The binder covered a helix of the target and the loops beside it, a surface with a few hydrophobic side chains among many charged and polar ones. The target was a nucleotidyltransferase domain-containing protein from a Nitrospirota bacterium, and the binder was a 78-residue minibinder. All structures and effects came from computation, with interface scores standing in for experiments.

Target sequence: MYDKILSMKERILKVFEDFPEVLFAYLFGSVSEGISGPLSDLDIAIYMKPYSGERYIKLHTALCRILRRSDIDLLVLNRTRNLILIEEIFRKGQLIYDKEPGFRIEYEVKMIHRAIDFRTQRKAVMGI

Starting binder sequence: SIEEKIKKIEEVLKEFIEDAKLYAKDFVKRIKELIEAIKEGKNPEENLEKIKLHTLSFILLIEIDFEDFVEEVKEILQ

Predicted starting complex, target first:
Amino acid sequence: MYDKILSMKERILKVFEDFPEVLFAYLFGSVSEGISGPLSDLDIAIYMKPYSGERYIKLHTALCRILRRSDIDLLVLNRTRNLILIEEIFRKGQLIYDKEPGFRIEYEVKMIHRAIDFRTQRKAVMGI
Amino acid sequence: SIEEKIKKIEEVLKEFIEDAKLYAKDFVKRIKELIEAIKEGKNPEENLEKIKLHTLSFILLIEIDFEDFVEEVKEILQ
């Protein structure tokens, strides 16, 4: 099978074969803007353990090569502090890869609870 | 023949240059978007980190494509 006929999802998953530290991943980007007309920016969220800056750069580069574009955003869920974005990814994103379903579900629940707590604390501070 | 080898090298060079142009265009566009977000006060520390990571990845991307080009030329010249 020629790589150029693989779907975008299949190409991304082929890269993950060389990166065992990626435990699960989502496509997002359409979460905040929807999909219309020309393609939106491509956003990929991953859980990466162990994390290494060197491995992150190699992964991002491999994704750019197989997708033939260099405008890909690669978010590491377990290194960002943006709880609201993480919750949106879990709610509206497309799960495309999952090596650890039990852990992923526990992680999603934990992070959703943290996001709820964050909103509750923010509302109390702002007096709304 | 030498002429056949030259044609093959020209073809491989053209592919490398066109890919490099594509990647550079995407990279510049993304960097400009991130700079604009920072100027608007949107997550400046996070977006500065994204600029660093995109830059390091772009350098590696071009390096890998160049290495592939060199290897293809070596094969043609064998």
């Amino acid at each position: 099978m020629y790589d150029k006929i693989l779907s975008m999802k299949e190409r991304i998953l082929k890269v993950f074969e060389d990166f065992p530290e990626v435990l699960f991943a989502y496509l997002f980007g359409s979460v905040s803007e929807g999909i219309s007309g020309p393609l939106s920016d491509l956003d990929i969220a991953i859980y990466m353990k162990p994390y290494s800056g060197e491995r992150y750069i190699k992964l991002h580069t491999a994704l750019c090569r197989i997708l033939r574009r260099s405008d890909i955003d690669l978010l590491v869920l377990n290194r960002t502090r943006n709880l609201i974005l993480i919750e949106e990814i879990f709610r509206k994103g497309q799960l495309i890869y999952d090596k650890e379903p039990g852990f992923r579900i526990e992680y999603e629940v934990k992070m959703i609870h943290r996001a709820i707590d964050f909103r509750t604390q923010r509302k109390a501070v702002m007096g709304i | 023949s030498i002429e056949e080898k030259i044609k093959k090298i020209e073809e491989v060079l053209k592919e490398f240059i066109e890919d490099a142009k594509l990647y550079a265009k995407d990279f510049v566009k993304r960097i400009k978007e991130l700079i604009e977000a920072i100027k608007e006060g949107k997550n400046p520390e996070e977006n500065l980190e994204k600029i660093k990571l995109h830059t390091l990845s772009f350098i590696l991307l071009i390096e890998i494509d160049f290495e592939d080009f060199v290897e293809e030329v070596k094969e043609i010249l064998q």

In the starting model, the binder's first helix ran along the target loop from Arg68 to Asp71 and reached Asp73 on the following strand. Its second helix lay against the target helix from Tyr56 to Arg65. Each variant carried one replacement and was compared with the working design, the best sequence up to that point.

Changing leucine 22 to phenylalanine, in the first helix, lowered computed binding. Leucine had only grazed the target's Arg68, whereas the ring rested against it. However, binder Tyr23 lost its packing with target Ser70, and binder Asp26 with target Asp71, suggesting that the added bulk disturbed the neighbors' fit.

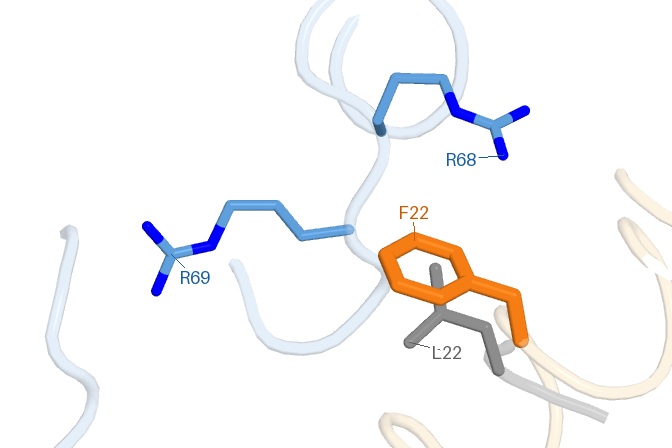
Leucine 22 to phenylalanine near target Arg68 and Arg69, with the old side chain in gray, the new one in orange and target residues in blue. These views use one predicted model apiece and draw its polar contacts as dashes; the discussion ignores those that don't recur across predictions.

In the second helix, leucine 60 to aspartate left the ranking about the same. Aspartate kept leucine's contacts with target Lys58 and Thr61, adding a salt bridge to the former and a hydrogen bond to the latter. These gains may only have offset the cost of removing water from a charged group.

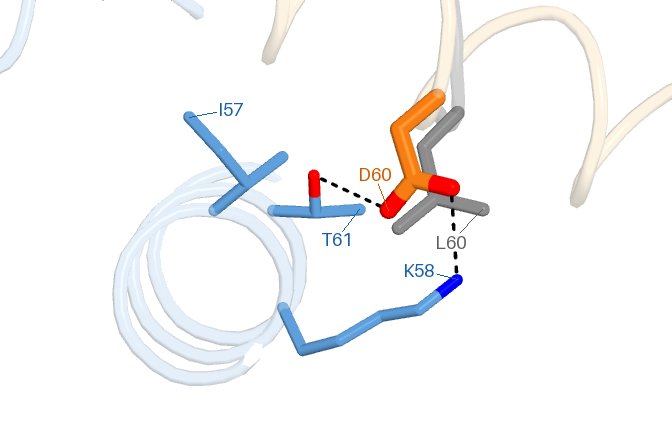
Leucine 60 to aspartate, with target Ile57, Lys58 and Thr61.

The leucine 61 to phenylalanine variant was far inferior by the score. Leucine had nestled among the target's Thr61, Cys64 and Arg65, but the variant could not be placed reliably on the target. The space was probably too tight for a rigid ring.

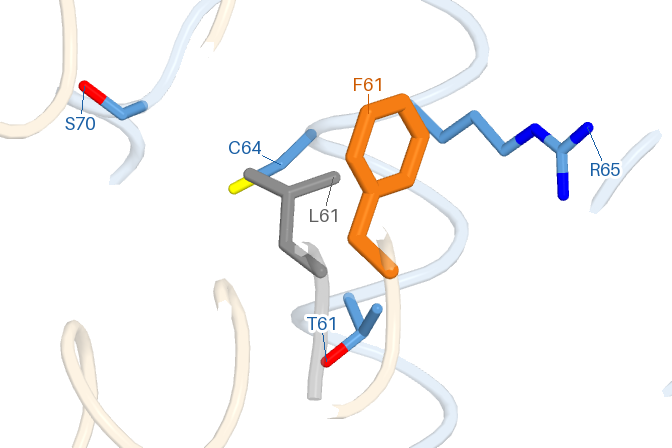
Leucine 61 to phenylalanine, with target Thr61, Cys64, Arg65 and Ser70.

Histidine 54 to glutamate was predicted to destabilize the complex severely. The histidine, on the second helix, had formed a hydrogen bond with target Asp73, and no dependable binding geometry emerged without it. Glutamate would have set one negative charge against another, a likely cause.

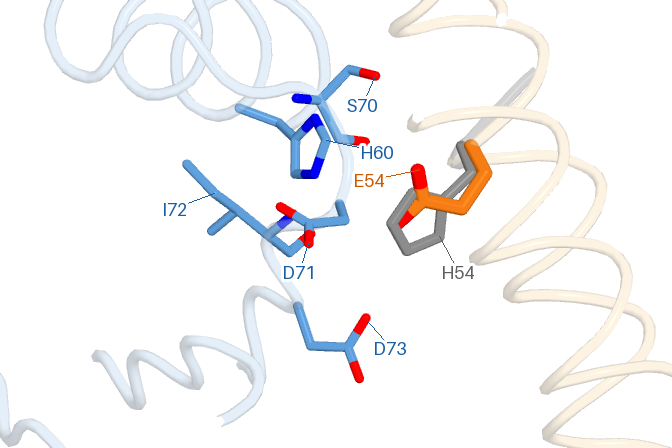
Histidine 54 to glutamate, overlaid on the working design's pose, with target His60 and Ser70 to Asp73.

With leucine 60 to methionine, computed binding was essentially unchanged. The flexible side chain retained target Lys58 and Thr61 and also reached Ile57, but the extra contact brought no clear benefit.

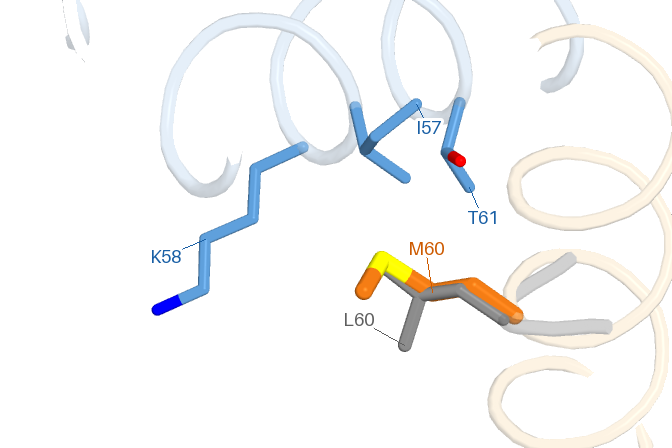
Leucine 60 to methionine, with target Ile57, Lys58 and Thr61.

Leucine 53 to asparagine outperformed the working design in silico and took its place. Both side chains lay against target Tyr56 and Ile57, so the local contacts did not explain the gain. Elsewhere, binder Arg30 gained a hydrogen bond to the backbone of target Pro38 and contact with Ser40, and binder Ala37 met Pro38. Binder Glu33 no longer sat near the similarly charged target Asp41, while binder Leu61 lost touch with target Cys64. The smaller residue may have let the binder settle differently.

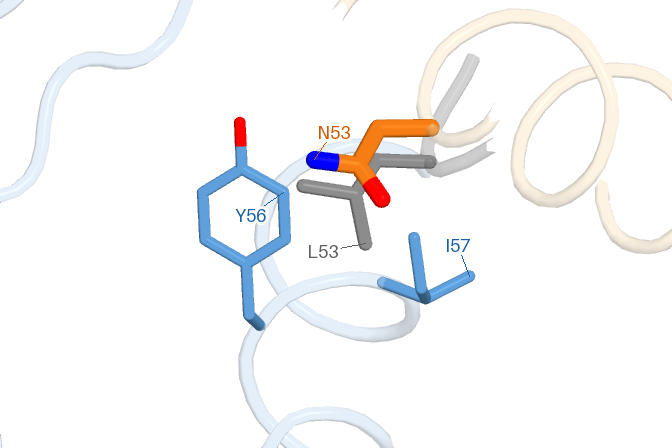
Leucine 53 to asparagine, with target Tyr56 and Ile57.

Leucine 61 to glutamine ranked lower. Glutamine kept target Thr61, traded Arg65 for Cys64 and formed a hydrogen bond with Ser70. At the same time, binder Tyr23 and Phe27 lost their backbone hydrogen bonds to that serine. The new amide may have competed with the first helix for the target loop.

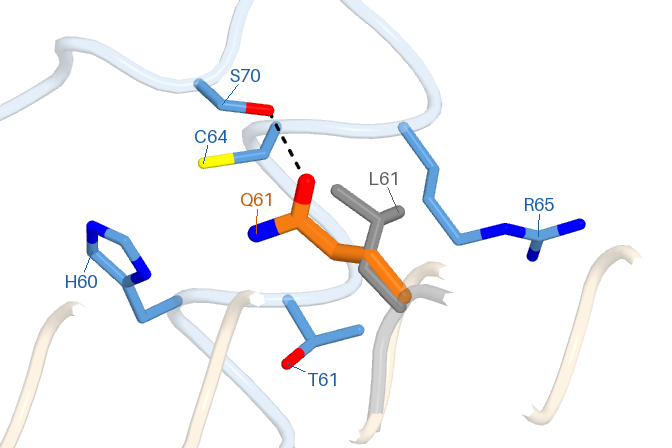
Leucine 61 to glutamine, with target His60, Thr61, Cys64, Arg65 and Ser70.

Computed binding fell sharply with leucine 60 to isoleucine. Of leucine's two target partners, Lys58 and Thr61, only the threonine remained, and binder Ser57 lost its backbone-mediated hydrogen bonds with it. Because aspartate and methionine had been tolerated in the starting design, the likely problem was isoleucine's branch next to the backbone.

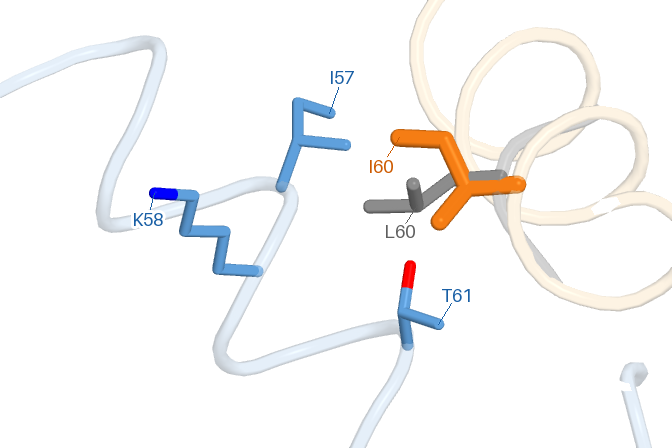
Leucine 60 to isoleucine, with target Ile57, Lys58 and Thr61.

Serine 57 to glutamate underperformed by a wide margin in silico. The serine sat in the middle of the second helix's binding face, hydrogen bonded to target His60 and Thr61, including the threonine's backbone. The variant gave no trustworthy model of the complex, plausibly because a long, charged side chain could not fit where the helices came so close.

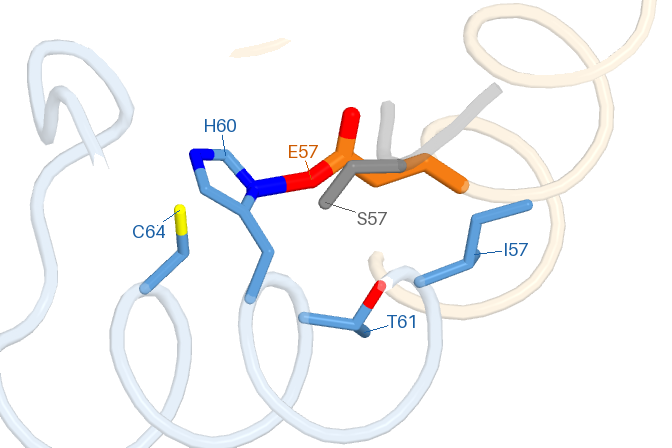
Serine 57 to glutamate, with target Ile57, His60, Thr61 and Cys64.

Back in the first helix, glutamate 33 to leucine ranked much lower. Glutamate had made only a glancing contact with target Pro38, yet the variant's position on the target became uncertain. The contacts did not account for so large an effect.

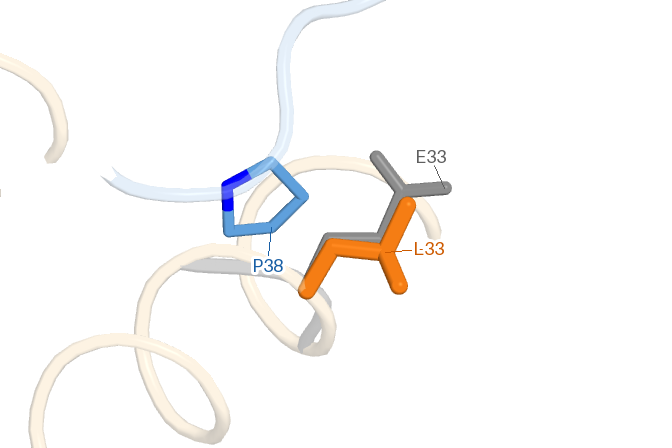
Glutamate 33 to leucine, overlaid on the working design's pose, with target Pro38.

Glutamate 33 to serine was inferior by the score. Serine made no consistent contact with the target. Binder Arg30 lost contact with target Ser40, and binder Lys50 lost a salt bridge to target Asp73 that was present in the working design. Both results at position 33 suggested an indirect role for glutamate, perhaps in positioning nearby basic side chains.

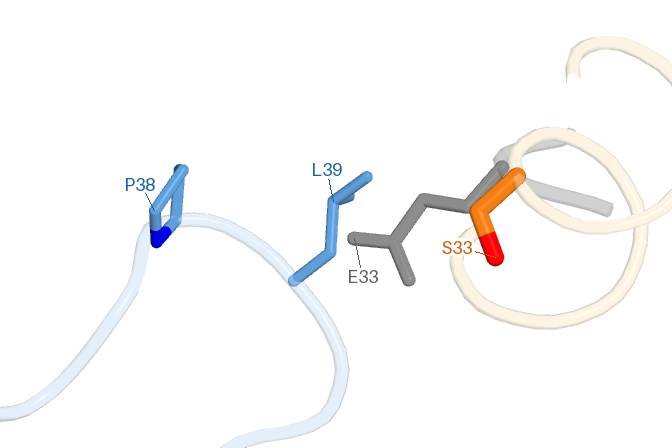
Glutamate 33 to serine, with target Pro38 and Leu39.

A large destabilization of the complex was predicted for leucine 61 to aspartate. Leucine's contacts with target Thr61 and Arg65 gave way to an unresolved binding mode, despite the nearby positive charge. Together with phenylalanine and glutamine, this pointed to a site suited to a medium-sized aliphatic side chain.

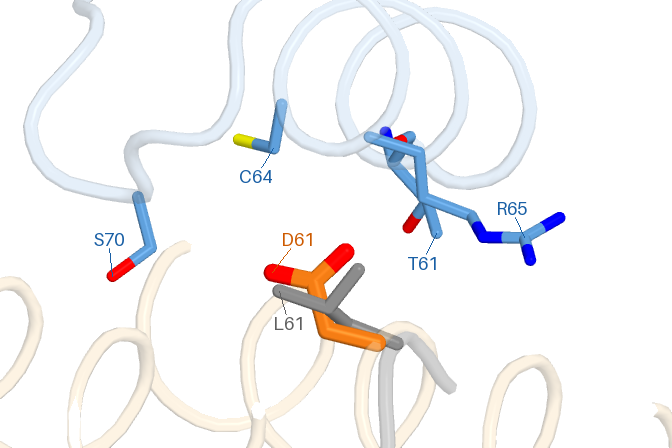
Leucine 61 to aspartate, overlaid on the working design's pose, with target Thr61, Cys64, Arg65 and Ser70.

Arginine 30 to isoleucine reduced computed binding. From the first helix, arginine had reached target Pro38, Ser40 and Asp71 and formed a salt bridge with Asp73. Isoleucine merely brushed target Leu39, Ser70 and Asp71, and binder His54 also lost its hydrogen bond to Asp73. A short hydrocarbon seemed a poor match for this acidic patch.

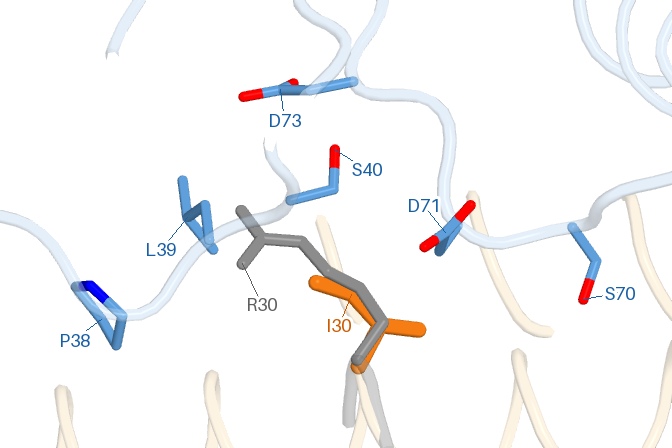
Arginine 30 to isoleucine, with target Pro38, Leu39, Ser40, Ser70, Asp71 and Asp73.

The lysine 50 to glutamate variant ranked far below the working design. This second-helix replacement turned a salt bridge with target Asp73 into a close approach of two negative charges. As at position 54, repulsion probably contributed.

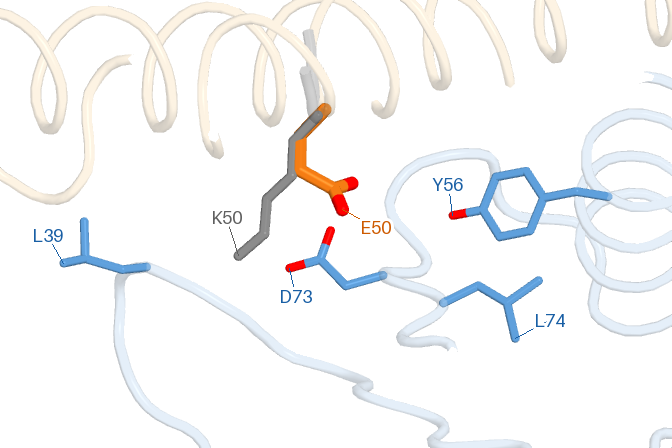
Lysine 50 to glutamate, with target Leu39, Tyr56, Asp73 and Leu74.

Serine 57 to methionine was markedly inferior by the score. The hydroxyl that had bonded to target His60 and Thr61 was gone, and the binder could not be located with any certainty. Since both a neutral and a charged long side chain had this effect, the site appeared to need small size, the hydroxyl or both.

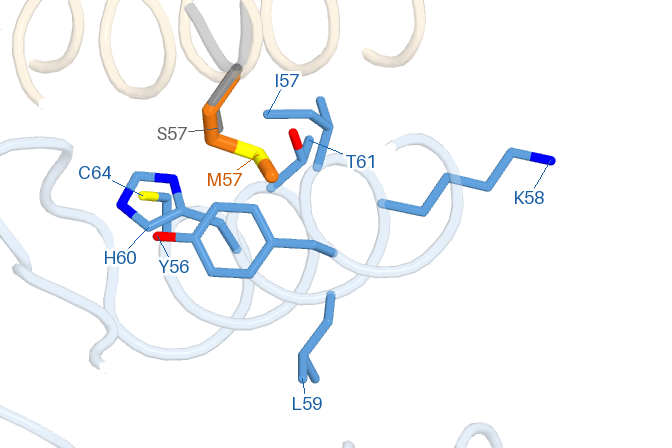
Serine 57 to methionine, overlaid on the working design's pose, with target Tyr56 to Thr61 and Cys64.

Arginine 30 to tyrosine underperformed in silico. The ring lay against target Asp71 and Asp73 and donated a hydrogen bond to the latter, but arginine's salt bridge and its contacts with Pro38 and Ser40 disappeared. Binder His54 again lost its bond to Asp73. A neutral donor apparently could not substitute for the long, positive side chain.

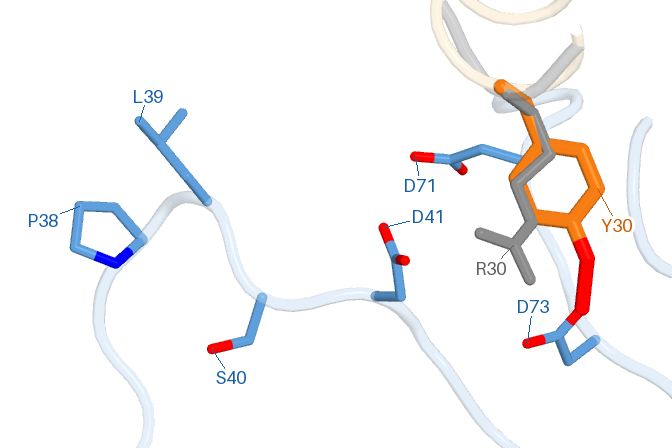
Arginine 30 to tyrosine, with target Pro38 to Asp41, Asp71 and Asp73.

For lysine 50 to tyrosine, computed binding dropped steeply. The replacement removed the charge that had paired with target Asp73, and no reliable arrangement of the complex was found. Both replacements here were consistent with a preference for a positive residue, although the ring's bulk may also have mattered.

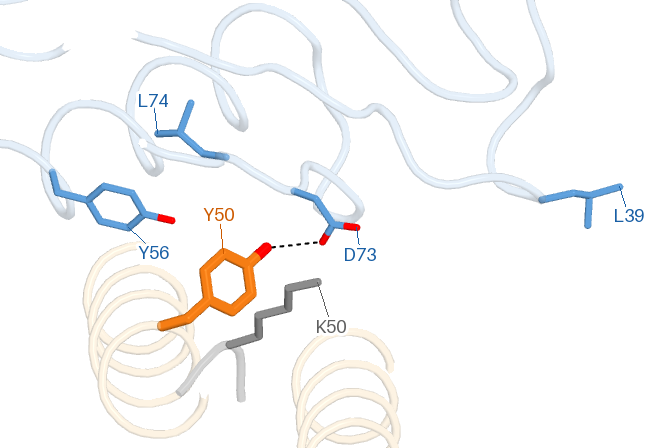
Lysine 50 to tyrosine, with target Leu39, Tyr56, Asp73 and Leu74.

Aspartate 26 to glutamine was predicted to stabilize the complex, and this variant became the working design. The aspartate, on the first helix, had bonded to the backbone of target Ser70 but sat near the negative Asp71. Glutamine kept that bond and the contacts with Arg69 and Asp71, added another hydrogen bond to Ser70 and removed the charge conflict. These changes apparently outweighed binder Arg30's loss of contact with target Pro38, Ser40 and Asp71.

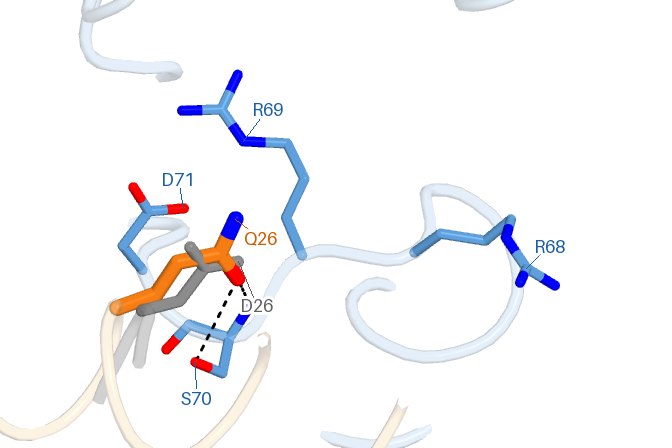
Aspartate 26 to glutamine, with target Arg68, Arg69, Ser70 and Asp71.

Phenylalanine 27 to histidine ranked about level with the working design. Both residues bonded to target Ser70 through their backbone, which may explain the tolerance. Elsewhere, gains and losses appeared to balance. Binder Glu46 bonded to target Thr80, binder Lys50 paired with target Asp73, and binder His54 switched from Asp73 to Tyr56. Binder Leu60 and Asp65 lost their links to target Lys58 and Arg65, respectively.

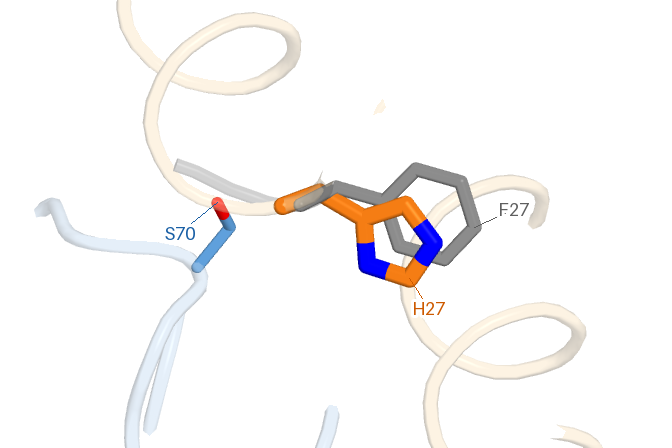
Phenylalanine 27 to histidine, with target Ser70.

The best design overall carried two replacements, leucine 53 to asparagine and aspartate 26 to glutamine. It ranked far higher than the starting design, and its interface was predicted with confidence.

Final binder sequence: SIEEKIKKIEEVLKEFIEDAKLYAKQFVKRIKELIEAIKEGKNPEENLEKIKNHTLSFILLIEIDFEDFVEEVKEILQ

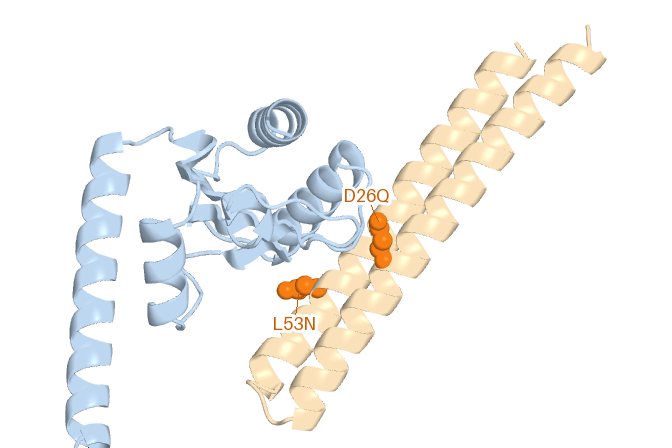
The final complex, with the target in pale blue, the binder in pale orange and the side chains that differ from the start as orange spheres.

Against the target helix, the predictions favored a small serine at binder position 57, bonded to target His60 and Thr61, and leucine at 61, beside target Cys64 and Arg65. Long side chains at 57 and aromatic, polar or acidic ones at 61 were disfavored. Binder position 60 accepted leucine, methionine or aspartate but not isoleucine, and asparagine was preferred to leucine at 53. Binder Asp19 formed a salt bridge with target Arg68, and binder Asp65 and Asp68 with target Arg65, although these residues were never varied.

Around target Ser70, Asp71 and Asp73, the predictions favored positive charges and hydrogen bond donors on the binder: glutamine at 26, arginine at 30, histidine at 54 and lysine at 50, though the lysine's salt bridge was not seen in every model. They also favored keeping Leu22 and Glu33 despite their sparse contacts. The main things to avoid were acidic side chains facing this patch and added bulk where the two proteins already fitted closely.